Shaping an antibody interface on a DUF2007 protein

A site built from β-strands and short loops poses a mixed chemical problem. Its exposed backbone needs hydrogen-bond partners in place of water, its nonpolar side chains need cover, and its charges need compatible neighbours. The site studied here, on a DUF2007 domain-containing protein from Brevundimonas, presented all three to an antibody Fv. Every structure and every change in binding described below was computed, and none was measured.

Target sequence: MSYLVTYEAGEKDLATCVSDDRAALRLAALFEAQGLTGVIIQDGGTGEVFSPVAFRLRCGQGSQATRGVD

Starting design: VH: EVQLVQSGAEVKKPGASVKVSCKASGYDFTRFATHWVRQAPGQGLEWIGYILVSSGRITYRRKFQGRVTMTADTSTSTVYMELSSLRSEDTAVYYCARVPTFSGALGYWGQGTLVTVSS VL: DVQVTQSPSSLSASVGDRVTITCRSSQSSLQSNGVYFFSWYLHKPGKAPQLLIYEASNRASGVPDRFSGSGSGTDFTLTISSLQPEDFATYYCQQSSGLSLTFGQGTKVEIK

Folding the sequences together gives this model.
């Protein structure tokens, strides 16, 4: 499952393709830590777009059981 | 099924504004950028910009900055594009469109809205 | 700003001809996964544009196999292997950078 992590860079969006949801979250967090604006994650299969916060919630690892183990 | 249905044709005078609607169905439209593209008679396809409701991102091509406004009404799943200070060269068919993947390829299109600007 | 130059601006061809349309971009659309975000469209008067090719070489659903896309770097080609009467249309290439889009100027293909 591929994702596109995008941020605003002046007159264009810059984007990086990553292979899984954890990589997408890590890269989005890195971009936000650098002060980059407009960070979004786009699903490669559907085109659906998420904020990093919304993506983390949606990915909630599919269950509260997964969260409880952590 | 994904559908984009646009408002009907408009006739406007120079200096007026026009607001074109695009009603989305079959998907959560707040999770997809809705793009606007136009074609004036005898001209090519011209990208105007996009609105992405879920993140609040809106981008207009520089040419349209200051004259275009994109908004959305989540209760009706409808996106709007308003173009102000109309000129005769704004006569065009206006389309809303959406990608099926992340590649920027526009696979889903509205039927188009003819806007005619004439005195 | 990304510039996309399409050629030729128009051409006339006969049914059965092989037709080639090219686009050159001022910037690469190559992603880290090795994919180019580059697309081709068919547009007929009175109809919405129809996506033909996405990611430089992938045929969209329902598009006949006489349409093919190729290219790399900044140079891309749409080929129609055997032109049919229904292929009279204007063709556009398009590049994306994130969510921002740039169209080529278009190529009008006229059937003689």
């Amino acid at each position: 499952m591929s994702y596109l992590v995008t941020y605003e860079a002046g007159e264009k969006d810059l984007a990086t393709c990553v292979s899984d949801d954890r990589a997408a979250l890590r890269l989005a967090a890195l971009f936000e830590a650098q002060g980059l604006t407009g960070v979004i994650i786009q699903d490669g299969g559907t085109g659906e777009v998420f904020s990093p916060v919304a993506f983390r919630l949606r990915c909630g690892q599919g269950s509260q059981a997964t969260r409880g183990v952590d | 099924e994904v559908q984009l249905v646009q408002s009907g044709a408009e006739v406007k005078k120079p200096g007026a504004s026009v607001k074109v609607s695009c009603k989305a169905s079959g998907y959560d439209f707040t999770r997809f950028a809705t793009h606007w593209v136009r074609q004036a008679p005898g001209q090519g396809l011209e990208w105007i910009g996009y609105i992405l409701v879920s993140s609040g991102r809106i981008t207009y091509r520089r040419k349209f900055q200051g004259r275009v406004t994109m908004t959305a009404d989540t209760s009706t799943s409808t996106v709007y594009m308003e173009l102000s200070s109309l000129r005769s060269e704004d006569t065009a068919v206006y389309y809303c469109a959406r990608v099926p993947t992340f590649s920027g390829a526009l696979g889903y299109w509205g039927q188009g809205t003819l806007v005619t600007v004439s005195s | 700003d990304v510039q996309v130059t399409q050629s030729p601006s128009s051409l006339s061809a006969s049914v059965g001809d092989r037709v080639t349309i090219t686009c050159r971009s001022s910037q690469s659309s190559l992603q880290s996964n090795g994919v180019y975000f580059f697309s081709w469209y068919l547009h007929k008067p009175g109809k919405a544009p129809q996506l033909l090719i996405y990611e430089a070489s992938n045929r969209a659903s329902g598009v006949p196999d006489r349409f093919s896309g190729s290219g790399s770097g900044t140079d891309f080609t749409l080929t129609i292997s055997s032109l049919q009467p229904e292929d009279f249309a204007t063709y556009y290439c398009q590049q994306s950078s994130g969510l921002s889009l740039t169209f080529g100027q278009g190529t009008k293909v006229e059937i003689k």

Heavy- and light-chain residues carry the prefixes H: and L:, and target residues carry none. Numbering runs sequentially along each chain and follows no antibody scheme.

In the starting model, H:F102 of CDR-H3 lay against S2, Y3, L4, C17 and Q42 to G44, while CDR-H1 met the stretch from G47 to F50. H:R57 formed salt bridges with E8 and D13, and the framework residue H:R62 formed another with E11. CDR-L1 reached L4 and C17, and CDR-L3 hydrogen-bonded to D13. In each round, a script applied mutations to the current lead, initially this design.

In round 1, H:Y50->V + H:F102->Q was predicted to impair binding. H:Y50 in CDR-H2 had only grazed D13, whereas H:F102 had packed broadly. The variant could not be placed confidently on the target. Trading a well-packed ring for a polar amide was a plausible cause, although the two mutations were not separated.

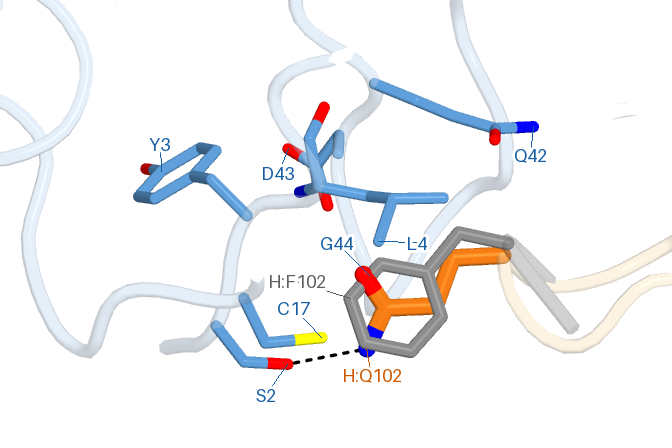
H:F102->Q is shown with the old side chain in gray, the new one in orange, and target residues including Y3, L4, C17 and Q42 in blue. Here and below, any dashes link polar atoms that lie close in one sampled model; some don't hold up in repeat predictions, and the text doesn't count them.

Round 2, H:T101->V + L:L99->N, was predicted to be severely damaging. H:T101 had rested lightly near G44 and T46, while L:L99 in CDR-L3 had covered I40 and bonded to D13 through its backbone. No reliable pose emerged. Asparagine, similar to leucine in size but polar, may have been a poor partner for I40.

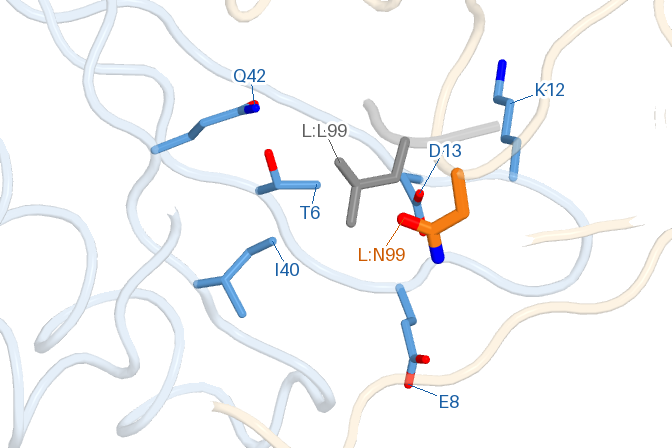
L:L99->N is overlaid on the earlier design's pose, near D13, I40 and Q42.

In round 3, H:F102->Y + L:G34->I was predicted to improve binding, and the variant became the current lead. The tyrosine kept nearly all of the phenylalanine's packing. In CDR-L1, where glycine had made no stable contact, L:I34 settled against L14. The loop also changed partners: L:S32 and L:N33 gave up their contacts with C17, the L:N33 backbone bonded to T16, and L:V35 packed against T16 and paired backbone to backbone with A15. Hydrophobic cover and strand-like pairing offered a reasonable explanation, but neither mutation was tested alone.

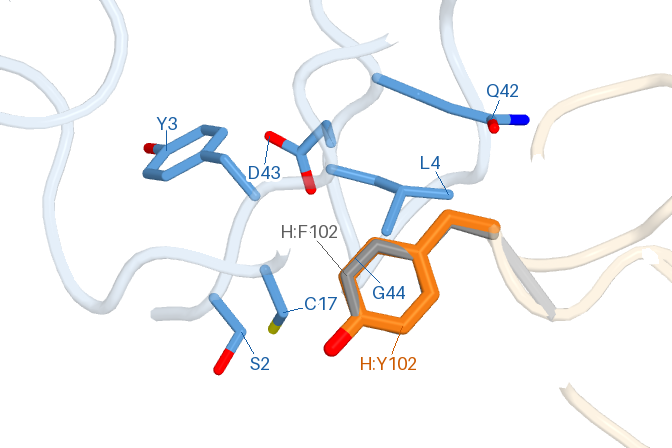
H:F102->Y is shown among S2, Y3, L4, C17 and Q42 to G44.

Round 4 introduced H:Y102->P + L:V35->I, which left the design much less likely to bind, by the model. Its position on the target was uncertain. Proline removed the aromatic surface that had met Y3, L4 and C17 and constrained the backbone, probably a greater disturbance than slightly enlarging L:V35 beside T16 and C17.

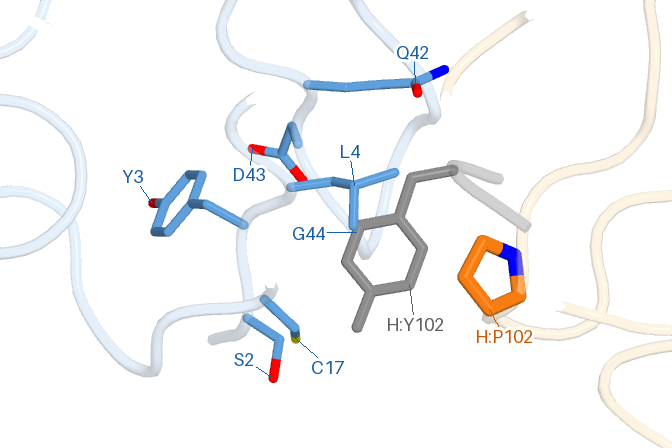
H:Y102->P is overlaid on the earlier design's pose, beside Y3, L4, C17 and Q42.

In round 5, H:F32->H + H:R57->Q was predicted to impair binding greatly. No dependable complex was obtained, so only the former contacts offered clues. Neutral glutamine could not reproduce the arginine's salt bridges with E8 and D13, and histidine was more polar than the CDR-H1 ring that had lain on G47 and E48. Either change could have contributed.

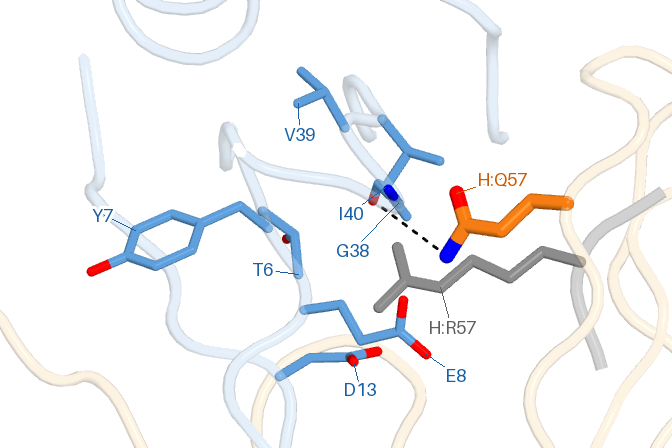
H:R57->Q is shown with E8, D13, G38 and I40.

Round 6, H:S55->L + L:V35->P, was predicted to be damaging. In CDR-H2, leucine packed against I40 and S51, where serine had merely brushed I40. L:P35 stayed against A15 and T16 but lost the backbone hydrogen bond to A15. Proline has no amide hydrogen to donate, and the broken pairing may have outweighed the new packing.

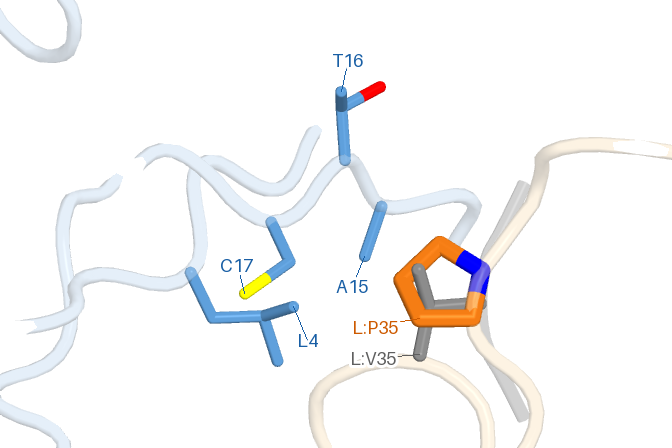
L:V35->P is shown beside L4, A15, T16 and C17.

In round 7, H:F32->S + L:G98->K made binding far less likely, by the model. The variant had no trustworthy pose. Serine removed the ring that had covered G47 and E48, while lysine put a long, charged chain where the CDR-L3 glycine had sat close to L4, T6, D13 and A15. Lost packing and crowding were both credible causes.

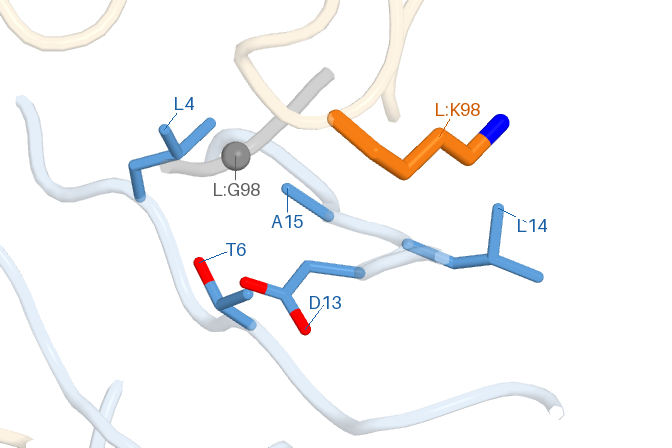
L:G98->K is shown near L4, T6, D13 and A15.

Round 8 tested H:R98->N + L:S97->T, which was predicted to impair binding. The CDR-H3 mutation gave up only a faint contact with T46. In CDR-L3, threonine lost the serine's hydrogen bond to the D13 backbone, perhaps because its extra methyl group turned the hydroxyl away. L:S100 also left K12. Its new bond to D13, and new packing of L:V35 against L4, apparently did not compensate.

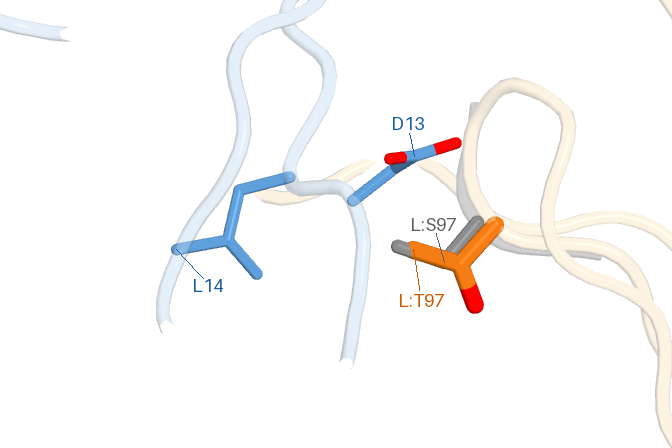
L:S97->T is shown next to D13 and L14.

In round 9, H:T101->S was predicted to be tolerated, with no clear change, and the current lead was retained. Both side chains only skimmed the region from Q42 to G47, suggesting that the threonine's methyl group contributed little.

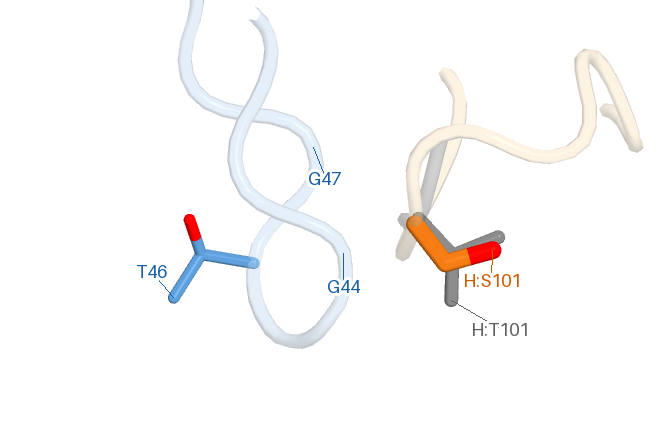
H:T101->S is shown with G44, T46 and G47.

Round 10, H:P100->F + H:T101->N, was predicted to be advantageous and was carried forward. Both CDR-H3 positions touched the G44 to G47 turn only lightly, before and after, and L:S100 lost a backbone hydrogen bond to D13. The contacts did not explain the gain.

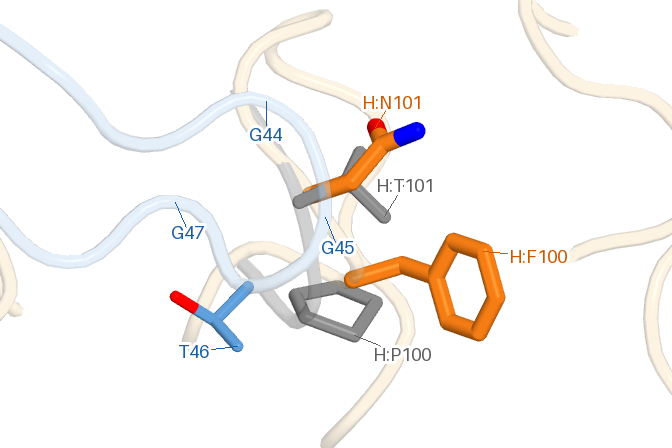
H:P100->F + H:T101->N is shown alongside G44, G45, T46 and G47.

In round 11, H:F32->Y + H:Y102->T was predicted to impair binding severely. H:Y32 kept its packing against G47 and E48 and hydrogen-bonded to the T46 backbone. H:T102 still met L4 and Q42 to G44 but no longer reached S2, Y3 or C17. Although L:V35 gained contact with C17, the smaller footprint of H:T102 seemed the likelier source of harm.

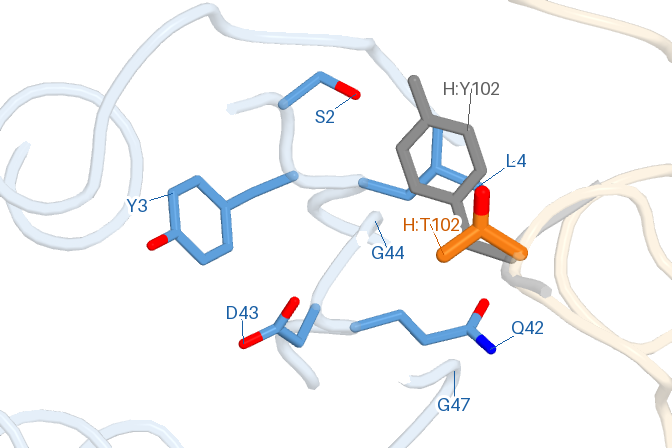
H:Y102->T is shown among S2, Y3, L4 and Q42 to G44.

Round 12, H:N101->G + L:S97->H, gave a design much less likely to bind, by the model. Glycine remained as peripheral as asparagine, though it may have loosened CDR-H3. Histidine lost the serine's bond to the D13 backbone, as threonine had, which suggested that a small hydroxyl side chain suited this position.

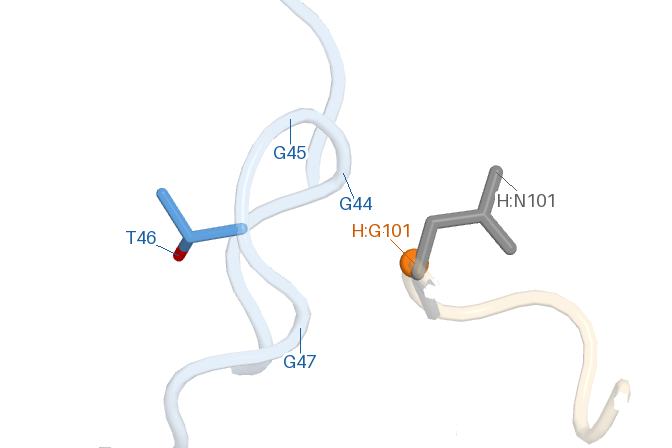
H:N101->G is shown beside G44 to G47.

In round 13, H:R31->S + L:S100->R was predicted to improve binding and became the current lead. H:S31 preserved the packing against E48 and the backbone pairing with V49, and added a hydrogen bond to E48. In CDR-L3, serine had simply bonded to the D13 backbone. Arginine instead lay along E11, K12 and D13, bonded to the E11 backbone and formed a salt bridge with D13. A long cation appeared well matched to this acidic stretch, although H:S31 may have shared the credit.

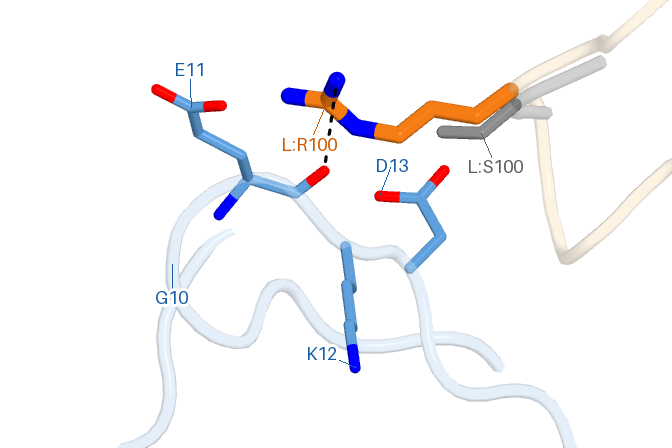
L:S100->R is shown with G10, E11, K12 and D13.

Round 14, H:N101->H + L:R100->E, was predicted to be highly damaging. Histidine gained a hydrogen bond to the G44 backbone. Glutamate still lay against K12 and D13, but it lost the E11 contacts and replaced the salt bridge with a negative charge close to D13. Repulsion was the most natural reading.

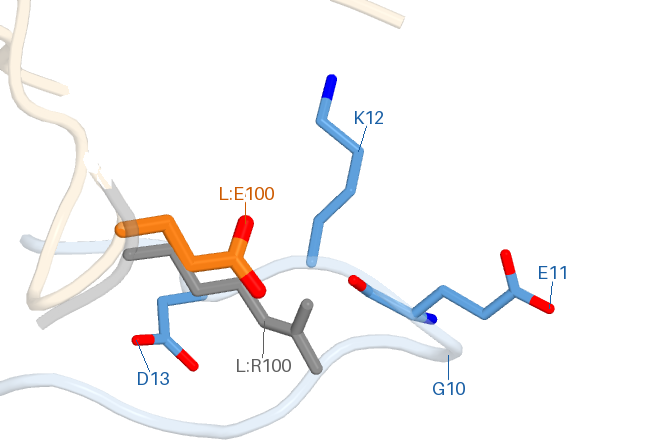
L:R100->E is shown near E11, K12 and D13.

In round 15, H:N101->G + L:R100->M was predicted to impair binding greatly. Methionine kept only the packing against D13, and elsewhere H:S31, H:F32 and H:R57 lost contacts of their own. Length without charge therefore seemed insufficient. However, H:G101, still only in glancing contact, had also been present in round 12 and could have borne some of the cost.

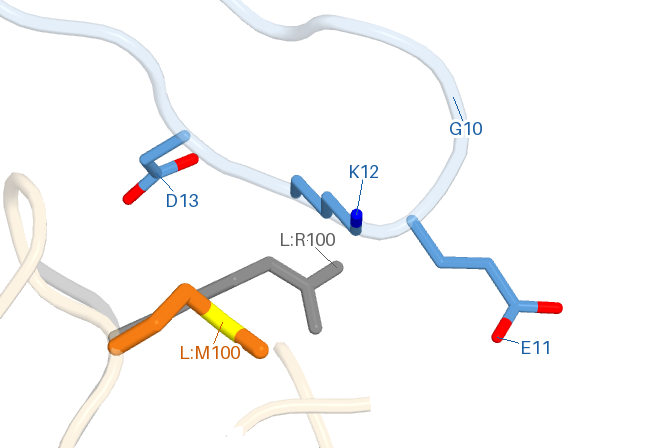
L:R100->M is shown alongside G10 to D13.

Round 16 tested H:S55->L alone, which was predicted to be advantageous and was kept. Serine had made no consistent contact, whereas leucine reached S51. The added surface probably accounted for the gain, even though H:R57 ceased to pack against I40. The result also pointed to L:V35->P as the liability in round 6, although the current lead had changed since then.

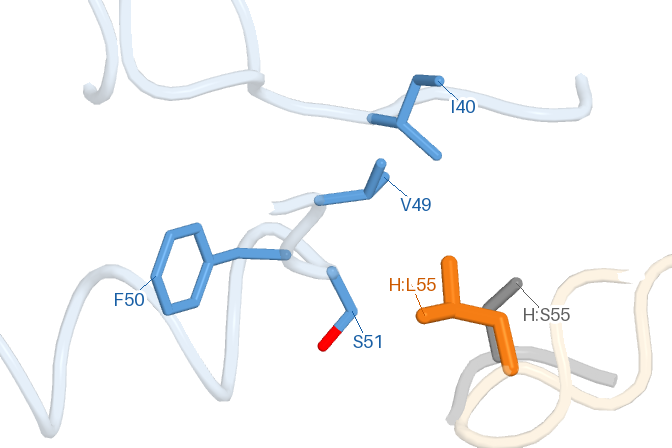
H:S55->L is shown with I40, V49, F50 and S51.

In round 17, L:F37->M + L:G98->N made the design far less likely to bind, by the model. Methionine retained little of the CDR-L1 ring's contact with L4. Asparagine bonded to T6 and the Y7 backbone and packed against D13, and CDR-H3 gained contacts with G45 to G47. Meanwhile, H:R57 lost its salt bridge with D13, L:N33 its bond to T16, and L:I34 its packing against L14. The new interactions appeared to be worth less than those lost.

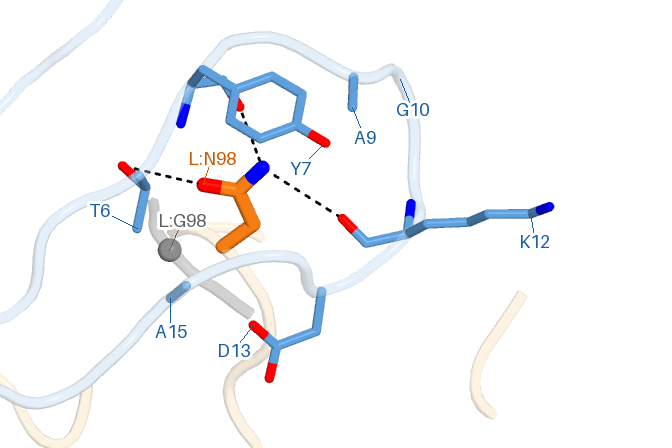
L:G98->N is shown near T6, Y7, K12 and D13.

The best design overall was that of round 16, which carried H:R31->S + H:S55->L + H:P100->F + H:T101->N + H:F102->Y + L:G34->I + L:S100->R. It was predicted to bind far better than the starting design, and its interface was modelled with confidence, although L:D1 lay near the like-charged E11.

Final design: VH: EVQLVQSGAEVKKPGASVKVSCKASGYDFTSFATHWVRQAPGQGLEWIGYILVSLGRITYRRKFQGRVTMTADTSTSTVYMELSSLRSEDTAVYYCARVFNYSGALGYWGQGTLVTVSS VL: DVQVTQSPSSLSASVGDRVTITCRSSQSSLQSNIVYFFSWYLHKPGKAPQLLIYEASNRASGVPDRFSGSGSGTDFTLTISSLQPEDFATYYCQQSSGLRLTFGQGTKVEIK

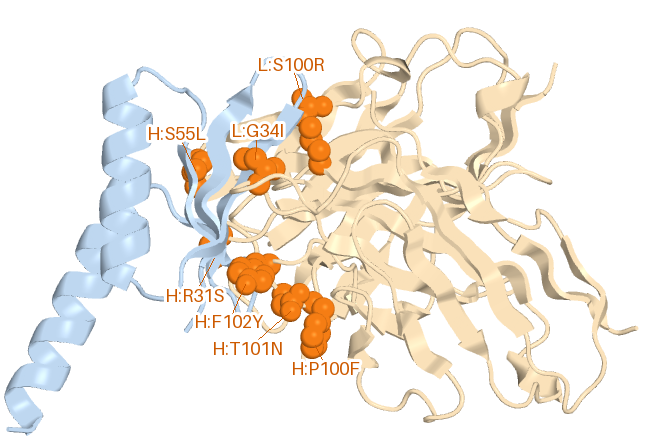
The final complex is shown with the target in pale blue, the binder in pale orange, and side chains that differ from the start as orange spheres.

Taken together, the predictions favoured an aromatic ring at H:102, spanning S2 to L4, C17 and Q42 to G44, and positive charge facing E8, E11 and D13, supplied by H:R57, H:R62 and L:R100. Nonpolar side chains completed the packing: H:F32 on T46 to E48, H:L52 on V49, H:L55 on S51, L:I34 on L14, L:F37 on L4 and L:L99 on I40. The target's exposed backbone was met by the main chains of H:S31 at V49 and L:V35 at A15, and by the small side chain of L:S97 at D13.

The predictions disfavoured non-aromatic replacements at H:102, loss of positive charge at H:57 or L:100, proline at L:35, and larger residues in place of L:S97 or L:G98. Because these mutations came in pairs, each preference remained an inference. The favoured designs extended the interface while keeping its aromatic packing, salt bridges and backbone pairing intact.